# Reading a Helical Binder Against a STAS Domain

The target is a STAS domain-containing protein from Flavobacteriaceae.

Target sequence: MTSEIRIDDFRFKVEDNIIYCEVSNSYDSNQTEAAVEKIFSKVIASLSGGKYMPIIINIENVGFFKAIKIFKFLVNNSILNSLVLSKTFLVDSYLLKGVLTVYSFMYNPIIPDRVFKTLRMAIRHCDKNNIIFNGLS

Starting binder sequence: MDDDEKEKIAEKLYEDLEEEIEEEKEESLSDDDDDLVYFIYYIEKAKAKRQVYYYLNYFKERREYQRQFGGSSSSSSSS

Co-folded model of the target and the binder:
Amino acid sequence: MTSEIRIDDFRFKVEDNIIYCEVSNSYDSNQTEAAVEKIFSKVIASLSGGKYMPIIINIENVGFFKAIKIFKFLVNNSILNSLVLSKTFLVDSYLLKGVLTVYSFMYNPIIPDRVFKTLRMAIRHCDKNNIIFNGLS
Amino acid sequence: MDDDEKEKIAEKLYEDLEEEIEEEKEESLSDDDDDLVYFIYYIEKAKAKRQVYYYLNYFKERREYQRQFGGSSSSSSSS
């Protein structure tokens, strides 16, 4: 009973109040930032129905340097930041987790972000975000 | 939200983040370079400490926007 939307190199779905975005290994980092922003904006608005939900962005299949490039764009993107509750990135190596974590620490984004190696931990983090958010009056 | 309530929520948020960071460290120490694992562990703890109030303020802002534009969840509020 999940709705799934596929556009270009991105697959989106919502399940249990979490937005999932999988980035394809065919992702071309030459795609313009405006085009990517438009895709995320339209799809998230459609899937969320006006609610703020955490997003898990799976970049496990994206090459090391392309993963860094898309992370830098998405973690700092003001349109995405205005649409989601928090941003969580899923990677397949601890080295990449380290690089992205240092980048996020240095730039100190106000928008919550975490990088995980396991989907279980990413989901647990997002569930905790939802509990706190929905408990605010 | 008063300052006491905000502080309690911030403490809860930090405790949750710290648990996650500690669990990841323990899982990673068996598989990865210890020096790298501890470096990332301390960076993540510093980041969590710095960000906890930003998280709460950000969640508050998003809750307010959701109330104004995402539907009338507060239909009983002002009358």

Every structure and every binding outcome described here is computed, not measured in an experiment.

## The first helix, the loop and their neighbors

The first design combines L17F and E27P, both on the binder's helix 1, with D32E in the loop that follows. With L17F/E27P/D32E in place, the binder plausibly binds the target worse than the template, which here is the starting binder. F17 rests against the target's R114 and H125, which L17 only grazes. E27, however, has a salt bridge with the target's R120, and P27 makes no lasting contact. D32 lies against Y94 and pairs with K117, and E32 does neither. Proline fits poorly inside a helix, which may contribute, but the three replacements are not separated. The template is unchanged.

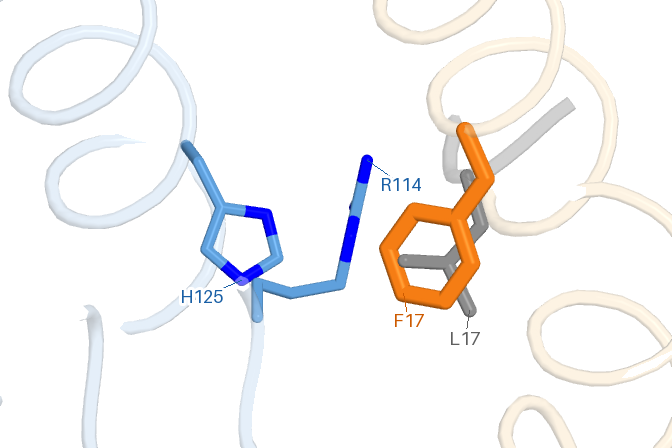
L17F, with the old side chain in gray, the new one in orange and the target's R114 and H125 in blue. Throughout, dashed lines are the polar contacts of just the one model drawn; only those that persist from model to model count as bonds in the text.

Another design carries E24F on helix 1 with R50L and R63Y on helix 2. The binder bearing E24F/R50L/R63Y is predicted to engage the target far less tightly than the template does. In the template, E24 forms salt bridges with the target's K97 and R114 and lies against F116. R50 hydrogen-bonds to N108 and to the backbone of F105, while R63 covers F133 and bonds to the backbone of L136. The model finds no reliable placement for the new binder, so its contacts cannot be read. One inference is that phenylalanine at 24 removes a negative charge facing two positive residues. The template stays as it was.

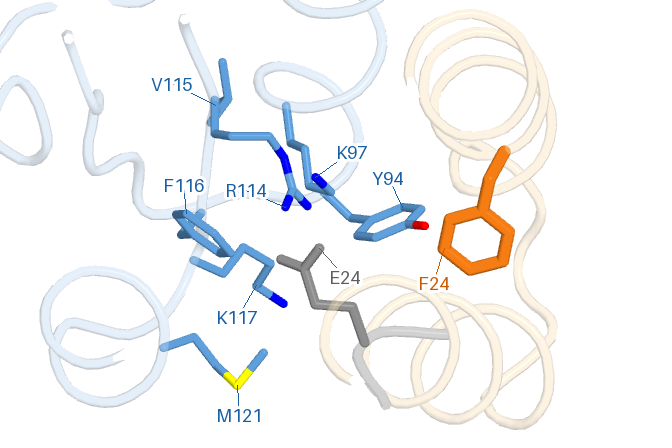
E24F laid onto the earlier design's pose, near the target's Y94, K97, R114, V115, F116, K117 and M121.

The next design joins E27L on helix 1 to L36F and Y55I on helix 2. In the modelled complex, the E27L/L36F/Y55I variant binds more favorably than the template. L27 merely grazes R120, so the salt bridge made by E27 is gone, and E24 also loses its pairing with R114. F36 reaches Y94, L95 and G98 on the target, where L36 meets only Y94. I55 rests against P112, just as Y55 does. The larger aromatic side chain at 36 probably helps by covering more of the target's surface, though the gain belongs to the three replacements together. All three are carried forward into a new template.

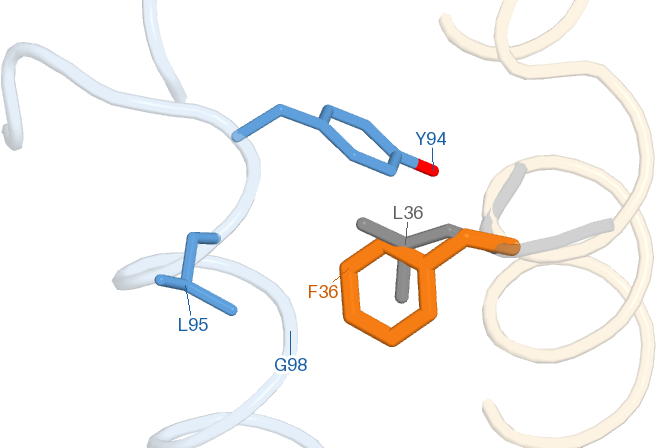
L36F beside the target's Y94, L95 and G98.

## Position 60 and the basic patch at K97 and R114

A single replacement, K60V, falls on helix 2. Relative to the template, K60V is predicted to make the interaction with the target stronger. Both the old lysine and the new valine make only slight contact with the target's L136. Elsewhere, E24 regains its salt bridge with R114 and gives up a hydrogen bond to the backbone of K117. A nonpolar side chain may sit more comfortably beside a leucine than a charged one, but so slight a contact does not really explain the gain. K60V joins the template.

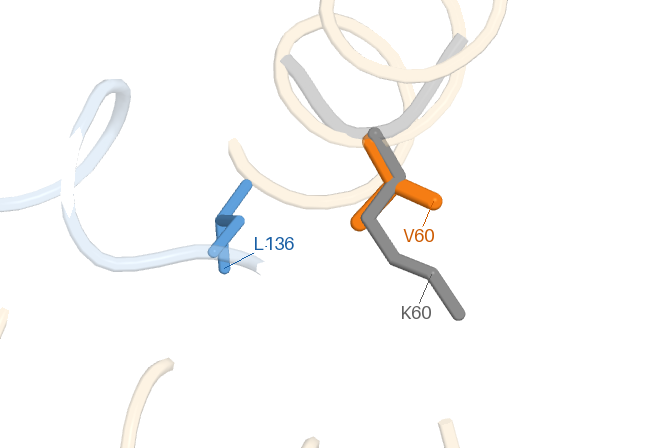
K60V beside the target's L136.

E24D, also alone, shortens an acidic side chain on helix 1. Against the target, the E24D form is expected to perform on a par with the template. E24 lies against K97 and F116 and forms salt bridges with K97 and R114. D24 keeps only the salt bridge with K97. The negative charge that both residues carry may be what matters most here, since the lost contacts bring no predicted penalty. With no gain to keep, the template retains E24.

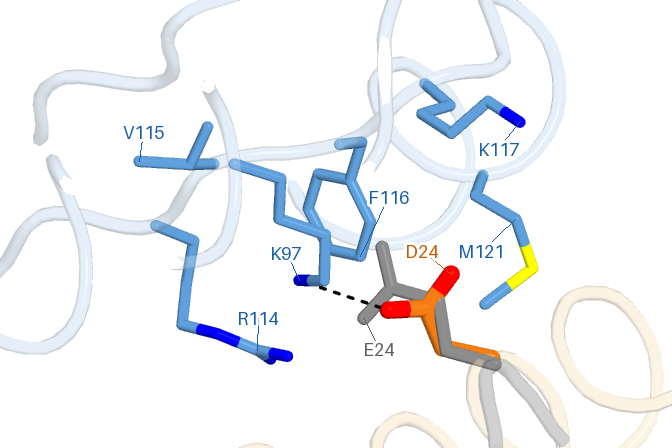
E24D near the target's K97, R114, V115, F116, K117 and M121.

## From Y94 to the far end of helix 2

The following design has S28I on helix 1, with I43V and Y58N on helix 2. Swapping in S28I/I43V/Y58N is predicted to leave a weaker binder of the target. Two positions keep their partners: residue 28 still rests against Y94, and residue 43 against F105. Position 58 changes more. Y58 hydrogen-bonds to the backbone of N81 and V84 and covers L85, I111 and P112, whereas N58 only grazes L85 and I111. Asparagine has no aromatic ring to spread over these residues, a likely but unisolated part of the loss. The template is kept.

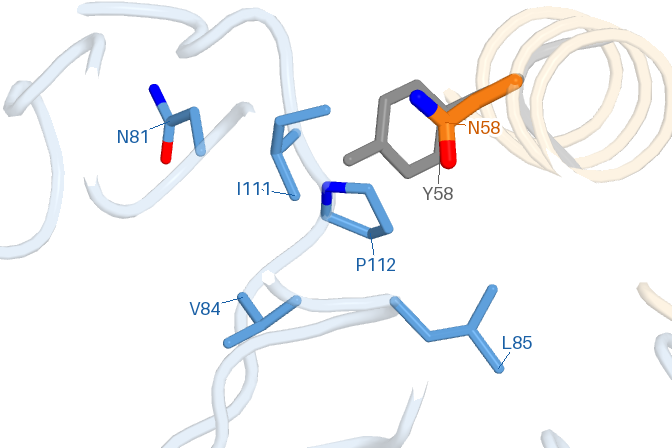
Y58N near the target's N81, V84, L85, I111 and P112.

E23M on helix 1 now comes with R62Y and Q66W on helix 2. With E23M/R62Y/Q66W in place, the binder plausibly binds the target much worse. M23 still touches M121 and R124 but lacks the salt bridges that E23 forms with R120 and R124. R62 lies against Y52 and F133 and hydrogen-bonds to the backbone of N81, and Y62 has no lasting contact at all. W66 covers Y52 but loses K51, F133 and the hydrogen bond to the backbone of Y52. Methionine carries no charge to pair with two arginines, one plausible cost among several. None of the three is retained.

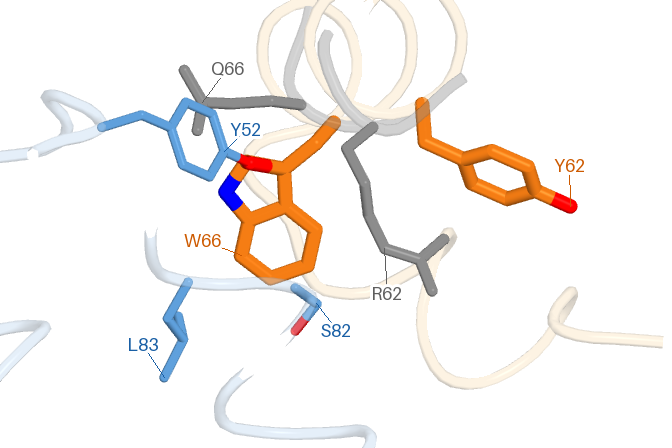
R62Y and Q66W, with the old binder laid onto the new pose, near the target's Y52, S82 and L83.

I43H, R62L and R63F all lie on helix 2. The binder bearing I43H/R62L/R63F is predicted to engage the target far less tightly than the template does. In the template, I43 rests against F105, R62 contacts Y52, F133 and the backbone of N81, and R63 covers F133, N134 and L136 while hydrogen-bonding to the backbone of N134 and L136. The new complex has no trustworthy pose, so what replaces these contacts is unknown. Leucine and phenylalanine side chains cannot form hydrogen bonds as the arginines do, which may be part of the problem. The template stands.

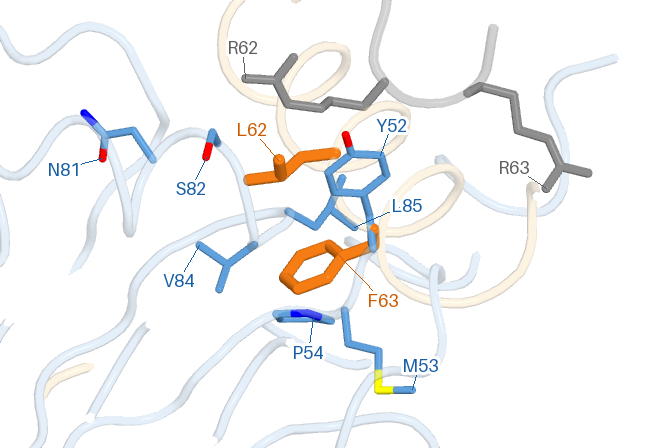
R62L and R63F laid onto the earlier design's pose, near the target's Y52, M53, P54, N81, S82, V84 and L85.

## Charged and aromatic positions on both helices

Here L27D on helix 1 is combined with F36M and E44Q on helix 2. In the modelled complex, the L27D/F36M/E44Q variant binds less favorably than the template. Residue 27 only grazes R120 in either form. M36 keeps Y94 but loses L95 and G98. E44 forms salt bridges with the target's K97 and R114 and rests on T101, while Q44 makes only slight contact with all three. Neutral glutamine cannot form those salt bridges, a probable contributor that this design does not isolate. The template does not change.

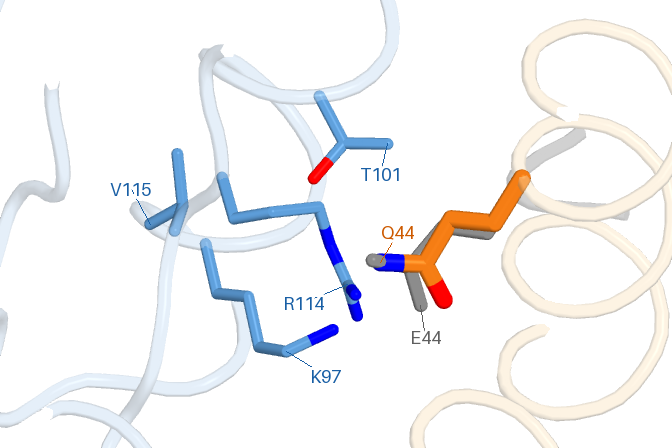
E44Q near the target's K97, T101, R114 and V115.

I9R on helix 1 accompanies F39L and Y58W on helix 2. Relative to the template, I9R/F39L/Y58W is predicted to make the interaction with the target weaker. Position 9 has only slight contact before and after, and L39 loses the faint touch F39 has on V102. W58 covers N81, I110, I111 and P112 and hydrogen-bonds to the backbone of L85, but gives up the bonds Y58 makes to the backbone of N81 and V84. On helix 1, L13 parts from I132, and D16 and E19 from K128. Tryptophan lacks tyrosine's hydroxyl, which may matter, though the effects cannot be separated. The template remains.

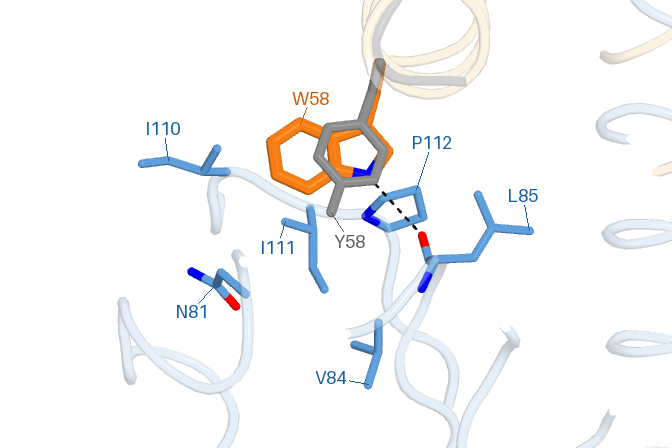
Y58W near the target's N81, V84, L85, I110, I111 and P112.

Q66R is a lone replacement near the end of helix 2. Against the target, the Q66R form is expected to perform worse than the template. Q66 lies against K51, Y52 and F133 and hydrogen-bonds to the backbone of Y52. R66 keeps Y52 and F133 but loses K51 and the hydrogen bond, and neighboring R63 loses its contacts with N134. Arginine brings a positive charge close to the target's K51, a likely source of repulsion. Q66 stays in the template.

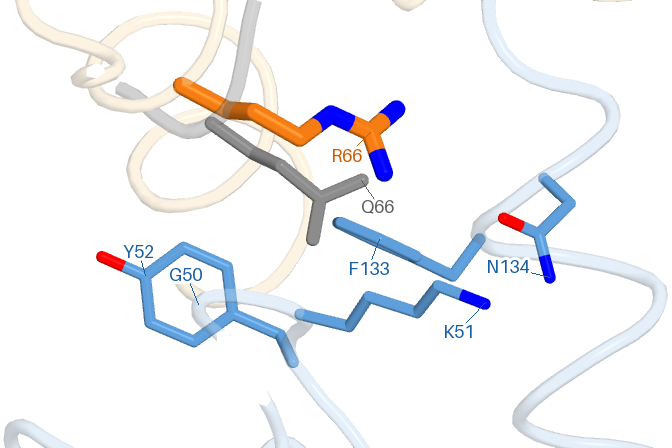
Q66R near the target's G50, K51, Y52, F133 and N134.

E19I and E23Q alter helix 1, and V37A alters helix 2. Swapping in E19I/E23Q/V37A is predicted to leave a weaker binder of the target. E19 pairs with R124 and K128, while I19 only grazes K128. Q23 still rests on M121 and hydrogen-bonds to R124, but the salt bridges of E23 with R120 and R124 are gone. A37 no longer reaches Y94, which V37 covers. Losing two negative charges opposite a basic stretch of the target probably hurts, although V37A may share the blame. The template is retained.

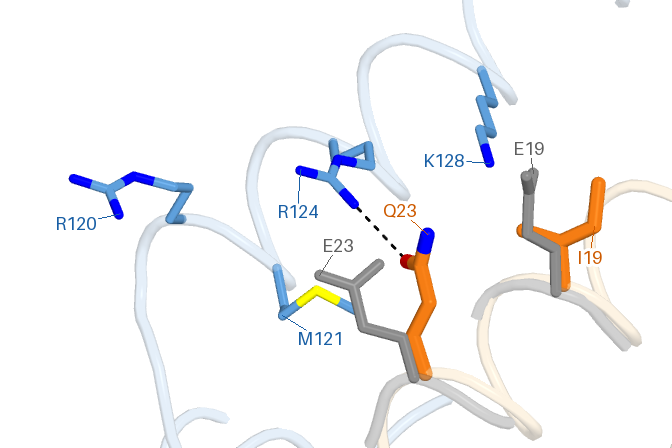
E19I and E23Q near the target's R120, M121, R124 and K128.

## The surface around F133 and L136

R63Y appears by itself on helix 2. With R63Y in place, the binder plausibly binds the target worse. Y63 still covers F133 and L136, keeps the hydrogen bond to the backbone of L136, and adds S137. What disappears is R63's contact with N134, both the packing and the hydrogen bond to its backbone. That loss may account for the drop. R63 remains in the template.

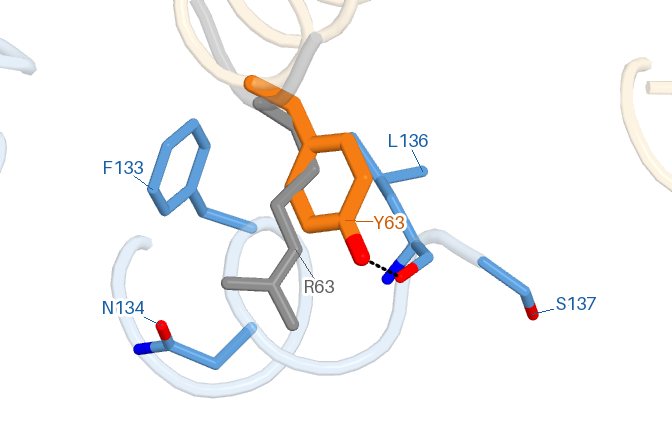
R63Y near the target's F133, N134, L136 and S137.

F59I, R62K and R63K sit close together on helix 2. The binder bearing F59I/R62K/R63K is predicted to engage the target less tightly than the template does. I59 keeps L85, I132 and F133 but loses N129. K62 holds its bond to the backbone of N81 and exchanges F133 for L85. K63 loses N134 and hydrogen-bonds to the backbone of F133 instead. Farther off, E24 loses its salt bridge with R114, and Q66 its bond to the backbone of Y52. With so many shifts, no single replacement can be blamed. The template is unchanged.

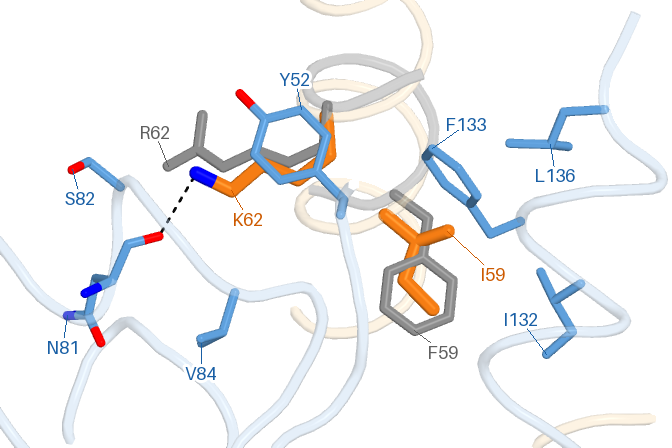
F59I and R62K near the target's Y52, N81, S82, V84, I132, F133 and L136.

E19D on helix 1 is joined by E44Y and Y58M on helix 2. In the modelled complex, the E19D/E44Y/Y58M variant binds far less favorably than the template. D19 makes no lasting contact, so the salt bridges of E19 with R124 and K128 vanish. Y44 rests on T101 and hydrogen-bonds to it but cannot replace E44's salt bridges with K97 and R114. M58 touches only I111, without Y58's bonds to the backbone of N81 and V84. The lost charge pairing at 44 is a plausible factor, but all three positions lose contacts. The template holds.

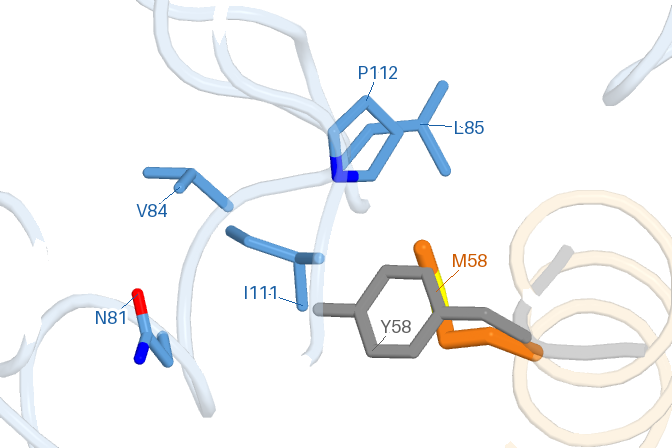
Y58M near the target's N81, V84, L85, I111 and P112.

F59I returns, this time alone. Relative to the template, F59I is predicted to make the interaction with the target much weaker. I59 again keeps L85, I132 and F133 and loses N129, and R63 parts from N134. Isoleucine is smaller and has no aromatic ring, so it probably fills this site less well. The contacts do not explain why F59I fares worse alone than alongside R62K/R63K. F59 stays.

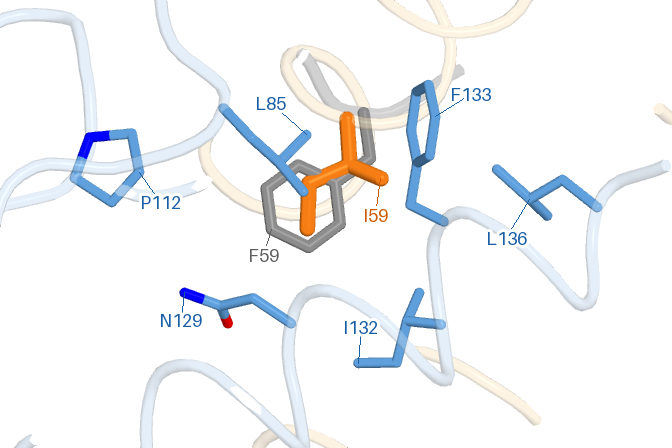
F59I near the target's L85, P112, N129, I132, F133 and L136.

## K128, K117 and F105

This design unites D16N on helix 1, D32E in the loop and R50S on helix 2. Against the target, the D16N/D32E/R50S form is expected to perform better than the template. N16 lies against K128 as D16 does. E32 rests on Y94 and pairs with K117, where the template's D32 has no lasting contact. S50 gives up everything R50 holds: the packing on F105 and N108 and the hydrogen bonds to N108 and the backbone of F105. The new K117 salt bridge may help, but the contacts do not show why losing those of R50 is tolerated. All three replacements enter the template.

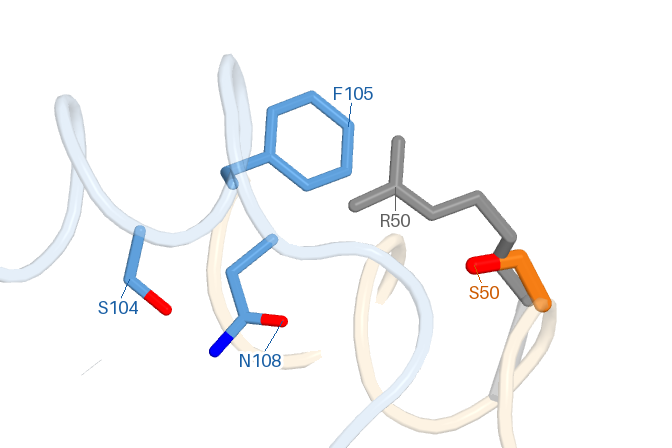
R50S near the target's S104, F105 and N108.

## The resulting complex

That template is the overall best design. It differs from the starting binder by D16N, E27L, D32E, L36F, R50S, Y55I and K60V, and is predicted to bind far better.

Final binder sequence: MDDDEKEKIAEKLYENLEEEIEEEKELSLSDEDDDFVYFIYYIEKAKAKSQVYYILNYFVERREYQRQFGGSSSSSSSS

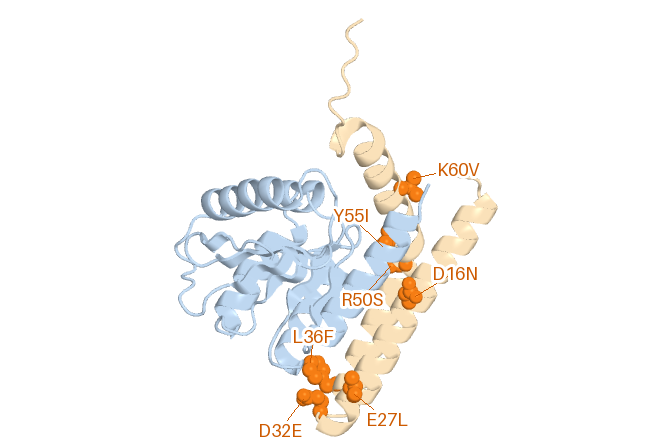
The whole final complex, with the target in pale blue, the binder in pale orange and the side chains that differ from the start as orange spheres.

## What this target wants from a binder

The predictions favor a broad nonpolar and aromatic surface on helix 2. The clearest case is F59, set among L85, N129, I132 and F133, where isoleucine alone is costly. Y58 combines ring contacts with hydrogen bonds to the target's backbone; asparagine, tryptophan and methionine all appear in weaker designs, though never alone. Phenylalanine at 36 suits the Y94 patch, with the same caution, and valine at 60 is favored on its own.

Helix 1 and E44 call for negative charge facing the target's K97, R114, R120, R124 and K128. Position 24 accepts either acid. Uncharged replacements at 23 and 44 occur only in weaker designs, always in company. Position 27 is an exception, since leucine there belongs to a stronger design.

Near the end of helix 2, the predictions favor polar side chains that reach the target's backbone: glutamine at 66, and arginine at 63 rather than tyrosine. They advise against adding positive charge beside K51, trimming the aromatic ring at 59, or placing proline within helix 1, though the proline was never tested alone. R50 appears dispensable in the company of D16N and D32E, a reminder that a residue with many contacts is not always one the binder needs.